The target was a beta-lactamase-inhibitor-like, PepSY-like domain-containing protein from Bacteroidota.

Target sequence: MKKTMLALAVMIMLSVSQLYAGEEKVSPKVLNAFHTEFTNAKEVSWTVNPNYYKASFSMSGQIIFAYYSPEGEFMGLSRNLTTMQLPLSLMKGIQKNFSEDYWVSDLFEMSTSEGSSYYITLENADTVTVLKSSGNDSWTVFEKRRKV

Starting minibinder sequence: MVEAERLSDREIRITVRTGEGVKTVVVPAEDIKDLEFYSFGRLMRGVSPEEAIRDFARQLIERFGFSREEAEELALYLLRRRFENPRALYEEQ

Predicted starting complex, target first:
């Protein structure tokens, strides 16, 4: 029974279907909203499903993902980062608080109309630590766990 | 069966109904917002839905003491609600 609910969730979210090639499958409302906001977007690729449209694109050398509702409402934006792309104050905060024995396995920014947050994942052989920053100079522990 | 109700600017009441019973917890809105934000961001960047929900549920267990079943139902509810209503229960309507 638990697998049935998880399977349903997977089916809904895995309806991230075929990568589409043309903008013809994106509603005009969403397409207009996207082009108004991201006039210099390059290499745009759309993923369509019943609950959202996802644009994957490049802008100023950064890979960005934007999400829209079918009605054209902006749902959020995320971008992958390297540590070199972090504001210097945030990078210093990581170095100050964590040993050089960790490696960075993930780093991204999540933005909505309410603001932005940065999430960095630090790993070693035994642990995974996720830190969050709201764009200020400090990091808080978002998750820390041992590897199985 | 999940219900979430904003009680104030800072608190959300969550009720999760399973076959074992009903659990009601009042949680800080900012904590739930942070967890959803992180999970949604990972999902948007291509993390599998199953992995995103599993990780979200793990945090719900760790922070608020939900059972695995309760946490998975809540994680799914919150992520699905984000797609259905982007302004979500964290904002004044």
């Amino acid at each position: 029974m638990k697998k049935t609910m998880l399977a349903l969730a997977v089916m809904i979210m895995l309806s991230v279907s075929q990568l589409y090639a043309g903008e013809e499958k994106v509603s005009p409302k969403v397409l207009n909203a996207f082009h108004t906001e991201f006039t210099n977007a390059k290499e745009v690729s759309w993923t369509v499903n019943p609950n959202y449209y996802k644009a994957s694109f490049s802008m100023s050398g950064q890979i960005i993902f934007a999400y829209y509702s079918p009605e054209g409402e902006f749902m959020g934006l995320s971008r992958n980062l390297t540590t070199m792309q972090l504001p210097l104050s945030l990078m210093k905060g990581i170095q100050k608080n964590f040993s050089e024995d960790y490696w960075v396995s993930d780093l991204f920014e999540m933005s909505t109309s309410e603001g932005s947050s940065y999430y960095i994942t630090l790993e070693n052989a035994d642990t995974v630590t996720v830190l969050k920053s709201s764009g200020n100079d400090s990091w808080t522990v978002f998750e820390k766990r041992r590897k199985v | 069966m999940v219900e979430a109700e904003r009680l104030s600017d800072r608190e959300i009441r969550i009720t999760v109904r399973t076959g074992e019973g009903v659990k009601t917890v009042v949680v800080p809105a900012e904590d739930i917002k942070d967890l959803e934000f992180y999970s949604f961001g990972r999902l948007m960047r291509g993390v599998s839905p199953e992995e995103a929900i599993r990780d979200f549920a793990r945090q719900l267990i760790e922070r608020f003491g939900f059972s695995r079943e309760e946490a998975e139902e809540l994680a799914l509810y919150l992520l699905r609600r984000r797609f259905e209503n982007p302004r979500a229960l964290y904002e004044e309507q």

Every structure and every effect on binding described here was predicted computationally, not measured.

The first trial, Glu30Gln/Leu43Gln, changed two residues in the binder's first helix, neither in lasting contact with the target. It was predicted to impair binding, so the starting sequence remained the working design. Neither glutamine found a partner, while binder Arg45 lost target Ser78 and binder Phe83 lost target Tyr67, suggesting an indirect effect.

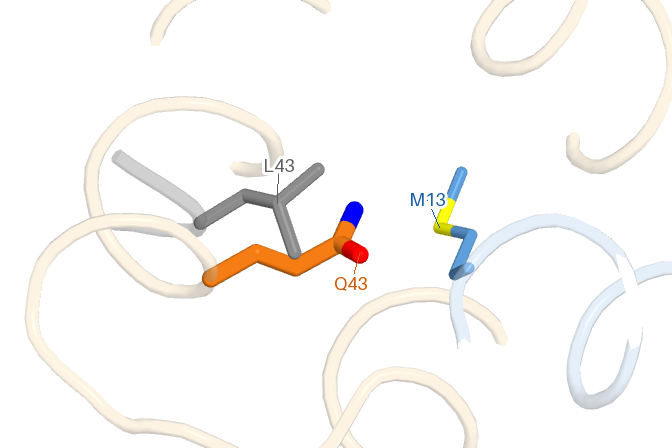
Leu43Gln near target Met13, with the old side chain in gray, the new one in orange and target residues in blue. Each close-up shows one of several predicted models, with close polar atoms joined by dashes; the text counts only contacts that most of the models share.

Gly46Ser altered a loop residue that did not engage the target. Predicted binding was essentially unchanged, and the mutation was set aside. The binder moved, bringing its Met44 against target Tyr52 and losing the same two contacts as in the previous trial. Those losses alone therefore seemed insufficient to explain the earlier setback.

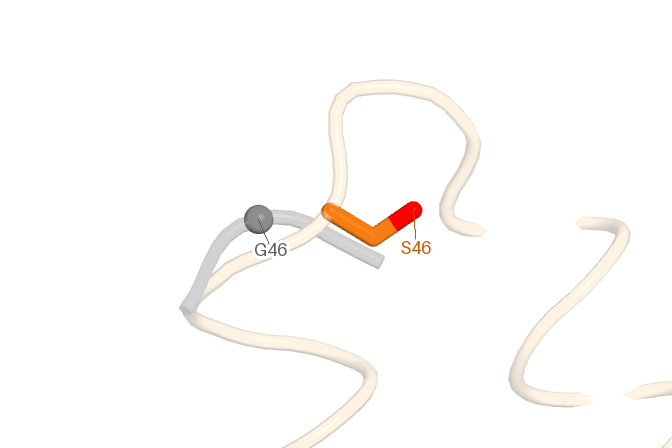
Gly46Ser, with no target residue near enough to be drawn.

Leu43Trp/Leu79Pro replaced leucines in the first and third helices, both without a regular target partner. The pair was predicted to impair binding severely, even though Trp43 reached target Tyr52 and Lys54. Proline may have disrupted the third helix, but the bulky tryptophan could also have been responsible.

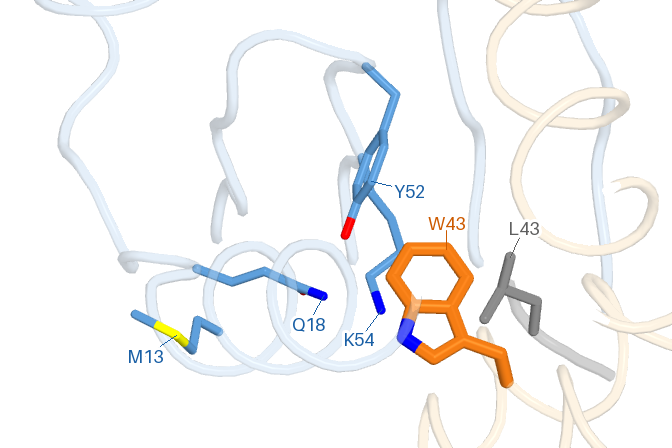
Leu43Trp with target Met13, Gln18, Tyr52 and Lys54.

Next came Arg58Asn/Arg63Ile in the second helix. Arg58 had formed a salt bridge with target Glu143 while lying against the like-charged Arg145, and Arg63 had hydrogen-bonded to the backbone of target Phe142. Predicted binding was greatly impaired. Neither replacement held on to the target, and new contacts elsewhere with target Val10 and Met13 did not compensate. This edge of the site probably needed long hydrogen-bond donors.

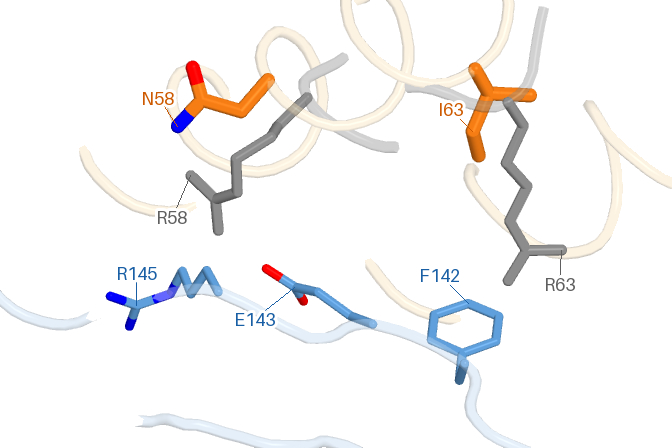
Arg58Asn/Arg63Ile with target Phe142, Glu143 and Arg145.

In Gly41Glu/Glu73Gln, the first-helix glycine had only grazed target Ser78, Phe108 and Met110, and the third-helix glutamate had no partner. This trial was predicted to impair binding heavily, and no reliable bound arrangement emerged. A charged side chain may not have fitted where glycine let the helix approach a largely hydrophobic surface, though the two mutations were not separated.

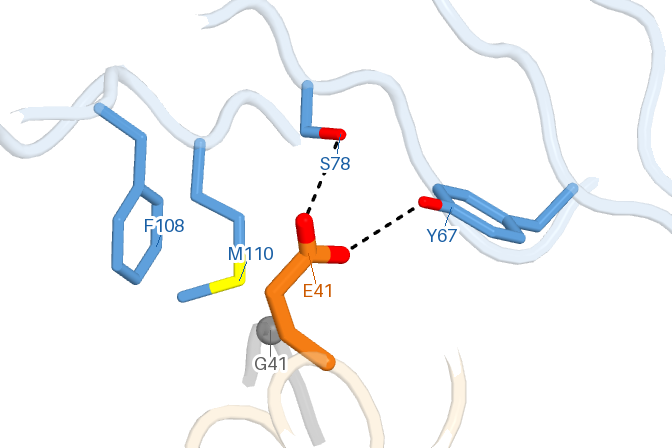
Gly41Glu with target Tyr67, Ser78, Phe108 and Met110.

Glu73Met/Glu91Lys revisited the binder's non-contacting Glu73 and reversed the charge of its Glu91, a loop residue near target Glu114. The prediction showed no real change in binding, and neither mutation was kept. Lys91 touched Glu114 without forming a salt bridge, while binder Pro86 lost target Met75. The apparent tolerance at position 73 pointed further toward Gly41Glu as the problem in the previous trial.

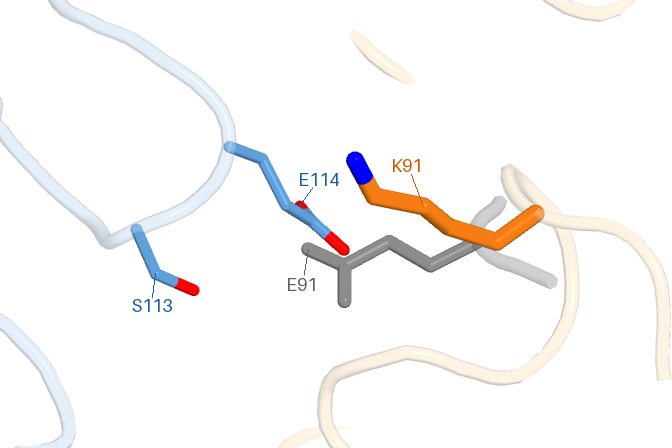
Glu91Lys with target Ser113 and Glu114.

Phe83Leu shrank a third-helix side chain that rested against target Tyr52 and Tyr67. Binding was predicted to stay about level, and phenylalanine remained. Leucine retained only Tyr52, while binder Arg87 gained a salt bridge with target Glu73. An aromatic ring seemed dispensable here.

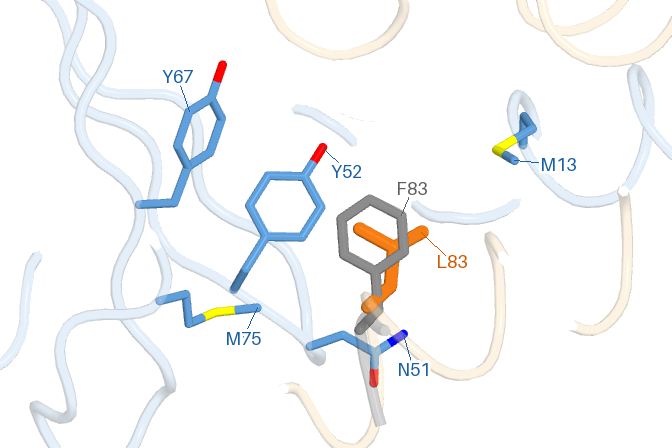
Phe83Leu with target Met13, Asn51, Tyr52, Tyr67 and Met75.

Tyr38Pro/Ile53Leu combined changes in the first and second helices. Tyr38 had nestled among target Phe108, Tyr119, Val130 and Phe142, whereas Ile53 made no persistent contact. The result was a large predicted impairment, with the binder no longer placed convincingly. Proline would both vacate that hydrophobic patch and strain the helix, making it a likelier cause than the conservative leucine.

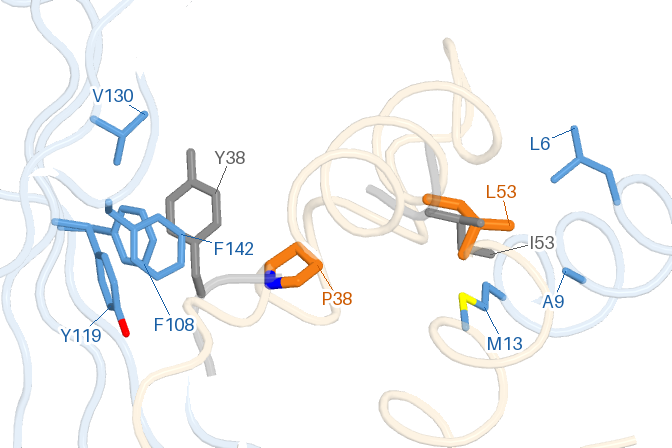
Tyr38Pro/Ile53Leu laid onto the earlier design's pose, with target residues including Phe108, Tyr119, Val130 and Phe142.

Phe37Glu put a charge in the first helix where a ring had lain against target Met110, Thr112 and Ser117. It was predicted to improve binding and joined the working design. Glu37 kept the Met110 contact, leaned against target Tyr119, and hydrogen-bonded to both Ser117 and Tyr119. This hydroxyl-rich spot apparently suited a hydrogen-bond acceptor better than a nonpolar ring.

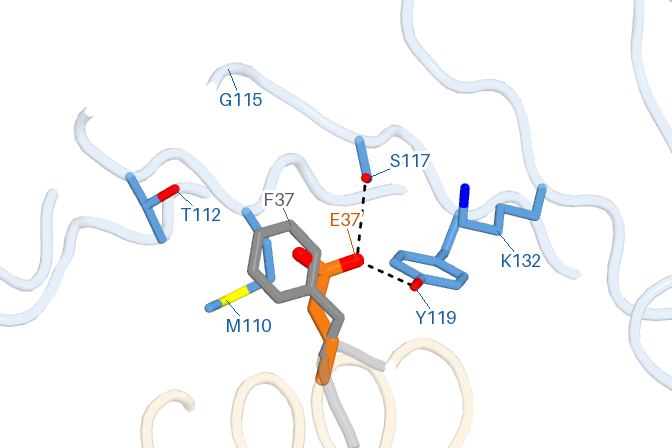
Phe37Glu with target residues including Met110, Thr112, Ser117 and Tyr119.

Leu35Phe/Arg45Asn changed two more first-helix residues. Leu35 had touched target Phe142. Arg45 had lain against target Phe65 and Phe108, hydrogen-bonded to Asn80 and formed a salt bridge with Asp106. Together the mutations were predicted to impair binding sharply. Phe35 still met Phe142, but Asn45 merely touched Asn80. The binder repositioned, with its Arg42 taking over the Asp106 salt bridge and its Arg63 losing the bond to Phe142. Losing Arg45's reach and charge was a plausible cause, though not an isolated one.

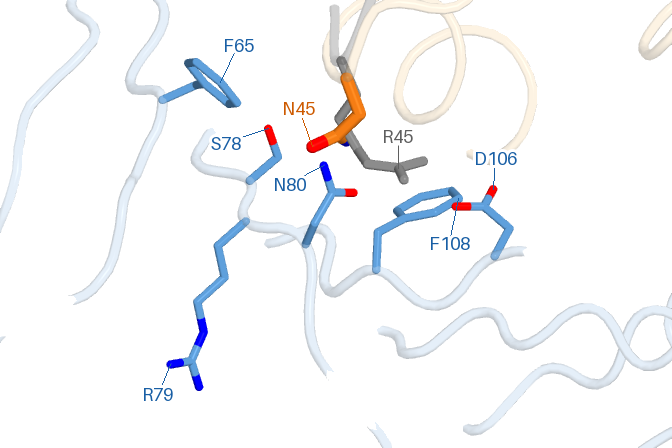
Arg45Asn with target residues including Phe65, Asn80, Asp106 and Phe108.

Leu76Val/Tyr90Phe altered the third and fourth helices at positions with no consistent target contact. Predicted binding improved, and both mutations were carried forward. Val76 stayed out of the interface, but Phe90 settled against target Tyr67, Met75, Gly76, Met110 and Thr112. In the adjusted complex, the binder's Phe83 and Glu84 made backbone hydrogen bonds with target Tyr52 and Asn51, respectively, while its Lys33 lost a salt bridge with target Glu114. Removing the hydroxyl may have made the ring easier to bury, although the valine could have helped by reshaping the binder.

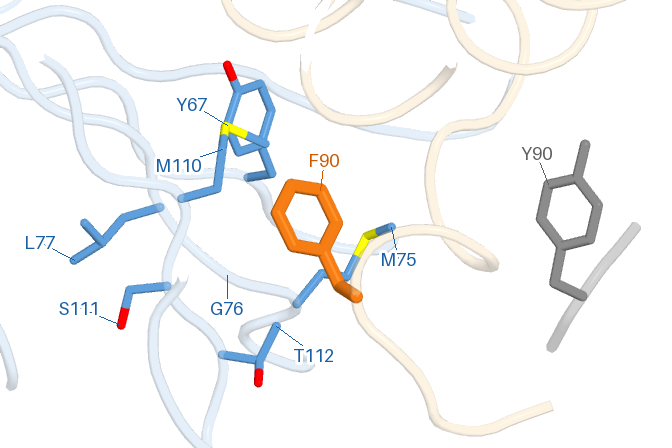
Tyr90Phe, with the old binder laid onto the new pose, beside target residues including Tyr67, Met75, Gly76, Met110 and Thr112.

Arg45Lys kept the positive charge on the residue contacting target Phe65, Asn80, Asp106 and Phe108. It was predicted to impair binding, and arginine stayed. Lysine preserved the hydrogen bond, the salt bridge and the Phe108 contact, but lost Phe65. As with asparagine, the missing feature may have been arginine's long reach and flat guanidinium group, which sits well against aromatic rings.

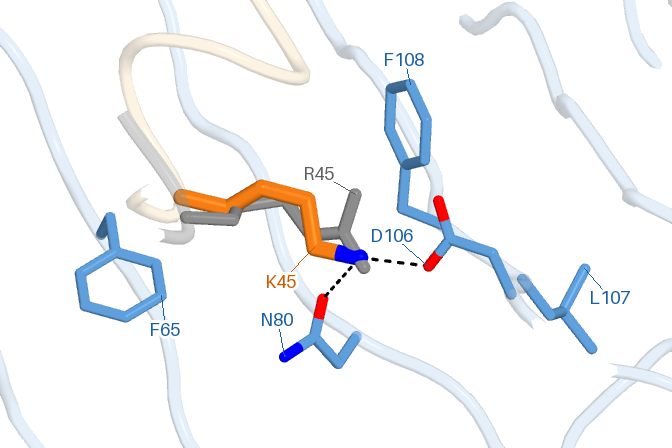
Arg45Lys with target Phe65, Asn80, Asp106, Leu107 and Phe108.

Phe83Leu was then tried in the current working design, where Phe83 touched target Gln18 and made a backbone hydrogen bond with Tyr52. Predicted binding hardly moved, and the mutation was not adopted. Leucine kept the backbone bond and met Ile12, Ser15 and Val16 near the target's N-terminus, while binder Met44 and Arg87 lost target Tyr67 and Met75, respectively. The changing partners suggested that this side chain had no specific pocket.

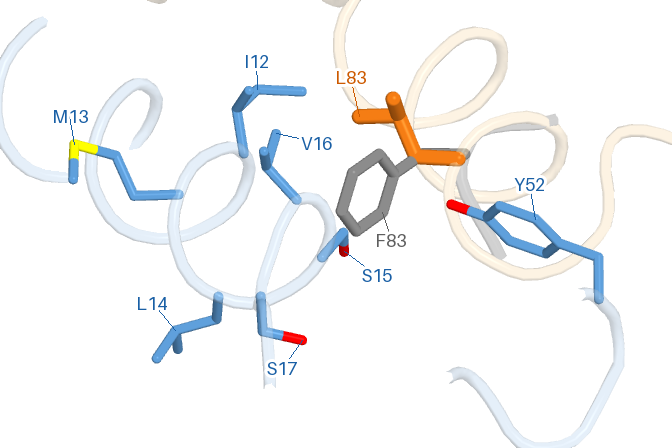
Phe83Leu with target Ile12 through Ser17 and Tyr52.

Tyr38Ile substituted a branched aliphatic side chain for the ring amid target Phe108, Tyr119, Val130 and Phe142. This single mutation was predicted to impair binding drastically, leaving no dependable model of the complex. Hydrophobicity alone was evidently insufficient. Consistent with the proline variant, the patch seemed to require tyrosine's size and flat shape.

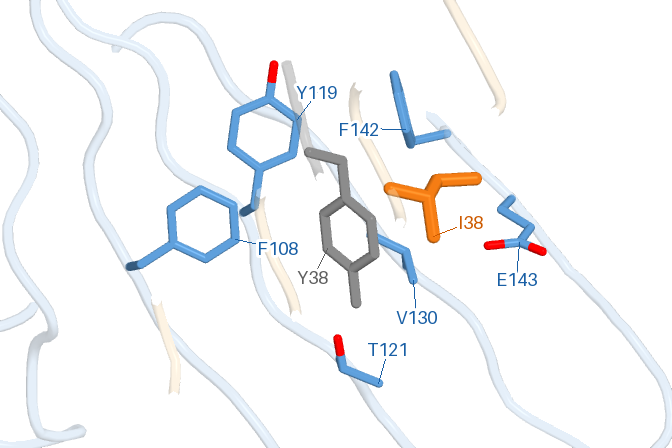
Tyr38Ile with target residues including Phe108, Tyr119, Val130 and Phe142.

Leu35Thr/Asn85Gln changed the binder's leucine beside target Phe142 and its loop asparagine beside target Asn51. A large impairment of binding was predicted. Thr35 still touched Phe142, but Gln85 lost its partner, and the backbone bond from binder Phe83 to target Tyr52 disappeared despite gains elsewhere. Poorer coverage of Phe142, a disturbed loop, or both could have been responsible.

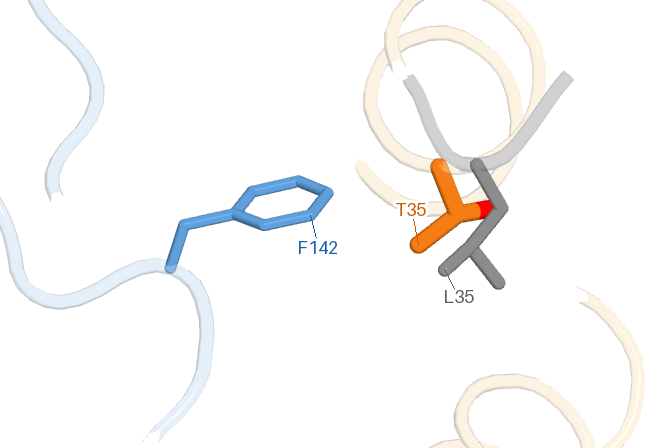
Leu35Thr with target Phe142.

Gly41Leu/Phe90Leu replaced the glycine that skimmed target Phe108 and Met110, and the ring lying over target Tyr67, Met75, Gly76, Met110 and Thr112. The combination was predicted to impair binding profoundly, and the binder's placement became uncertain. Both variants that enlarged position 41 had now behaved this way, suggesting a lack of room, although losing the Phe90 ring may also have mattered.

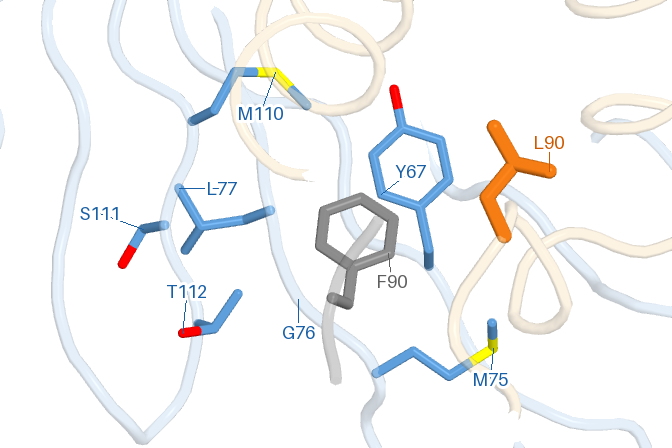
Phe90Leu laid onto the earlier design's pose, with target residues including Tyr67, Met75, Gly76, Met110 and Thr112.

Glu50Arg reversed a second-helix charge that had no stable target partner. It was predicted to impair binding and was discarded. Arg50 only brushed target Ala7, but the binder shifted and lost its backbone hydrogen bonds with target Asn51 and Tyr52. The local contacts did not explain why it moved.

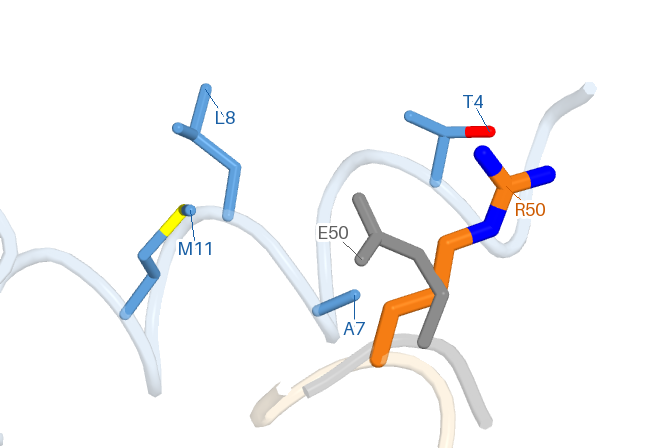
Glu50Arg with target Thr4, Ala7, Leu8 and Met11.

The best design overall carried Phe37Glu/Leu76Val/Tyr90Phe. It had a confidently modelled interface and was predicted to bind far better than the starting design.

Final sequence: MVEAERLSDREIRITVRTGEGVKTVVVPAEDIKDLEEYSFGRLMRGVSPEEAIRDFARQLIERFGFSREEAEELAVYLLRRRFENPRALFEEQ

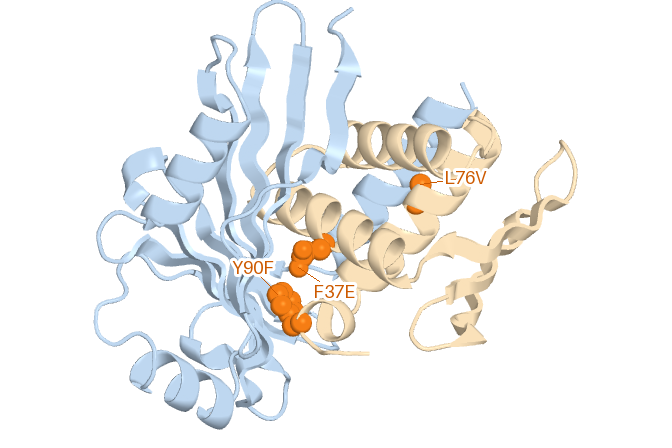
The final complex, with the target in pale blue, the binder in pale orange and the side chains that differ from the start as orange spheres.

The predictions favored a binder whose first helix lay close against the target's strands. The clearest preferences were tyrosine at binder position 38 for the patch of target Phe108, Tyr119, Val130 and Phe142; glutamate at 37 for the hydroxyls of target Ser117 and Tyr119; and arginine at 45 to span target Phe65, Asn80, Asp106 and Phe108. Paired mutations gave more tentative support to binder Gly41 at the close approach, Leu35 beside target Phe142, Arg58 and Arg63 along target Phe142 and Glu143, and Phe90, together with Val76, for covering the surface around target Tyr67 and Met75. Binder position 83 accepted either phenylalanine or leucine. The predictions argued against shortening the anchoring side chains, crowding position 41, placing proline within helices, or assuming that residues without target contacts, such as binder Glu50, could be changed freely.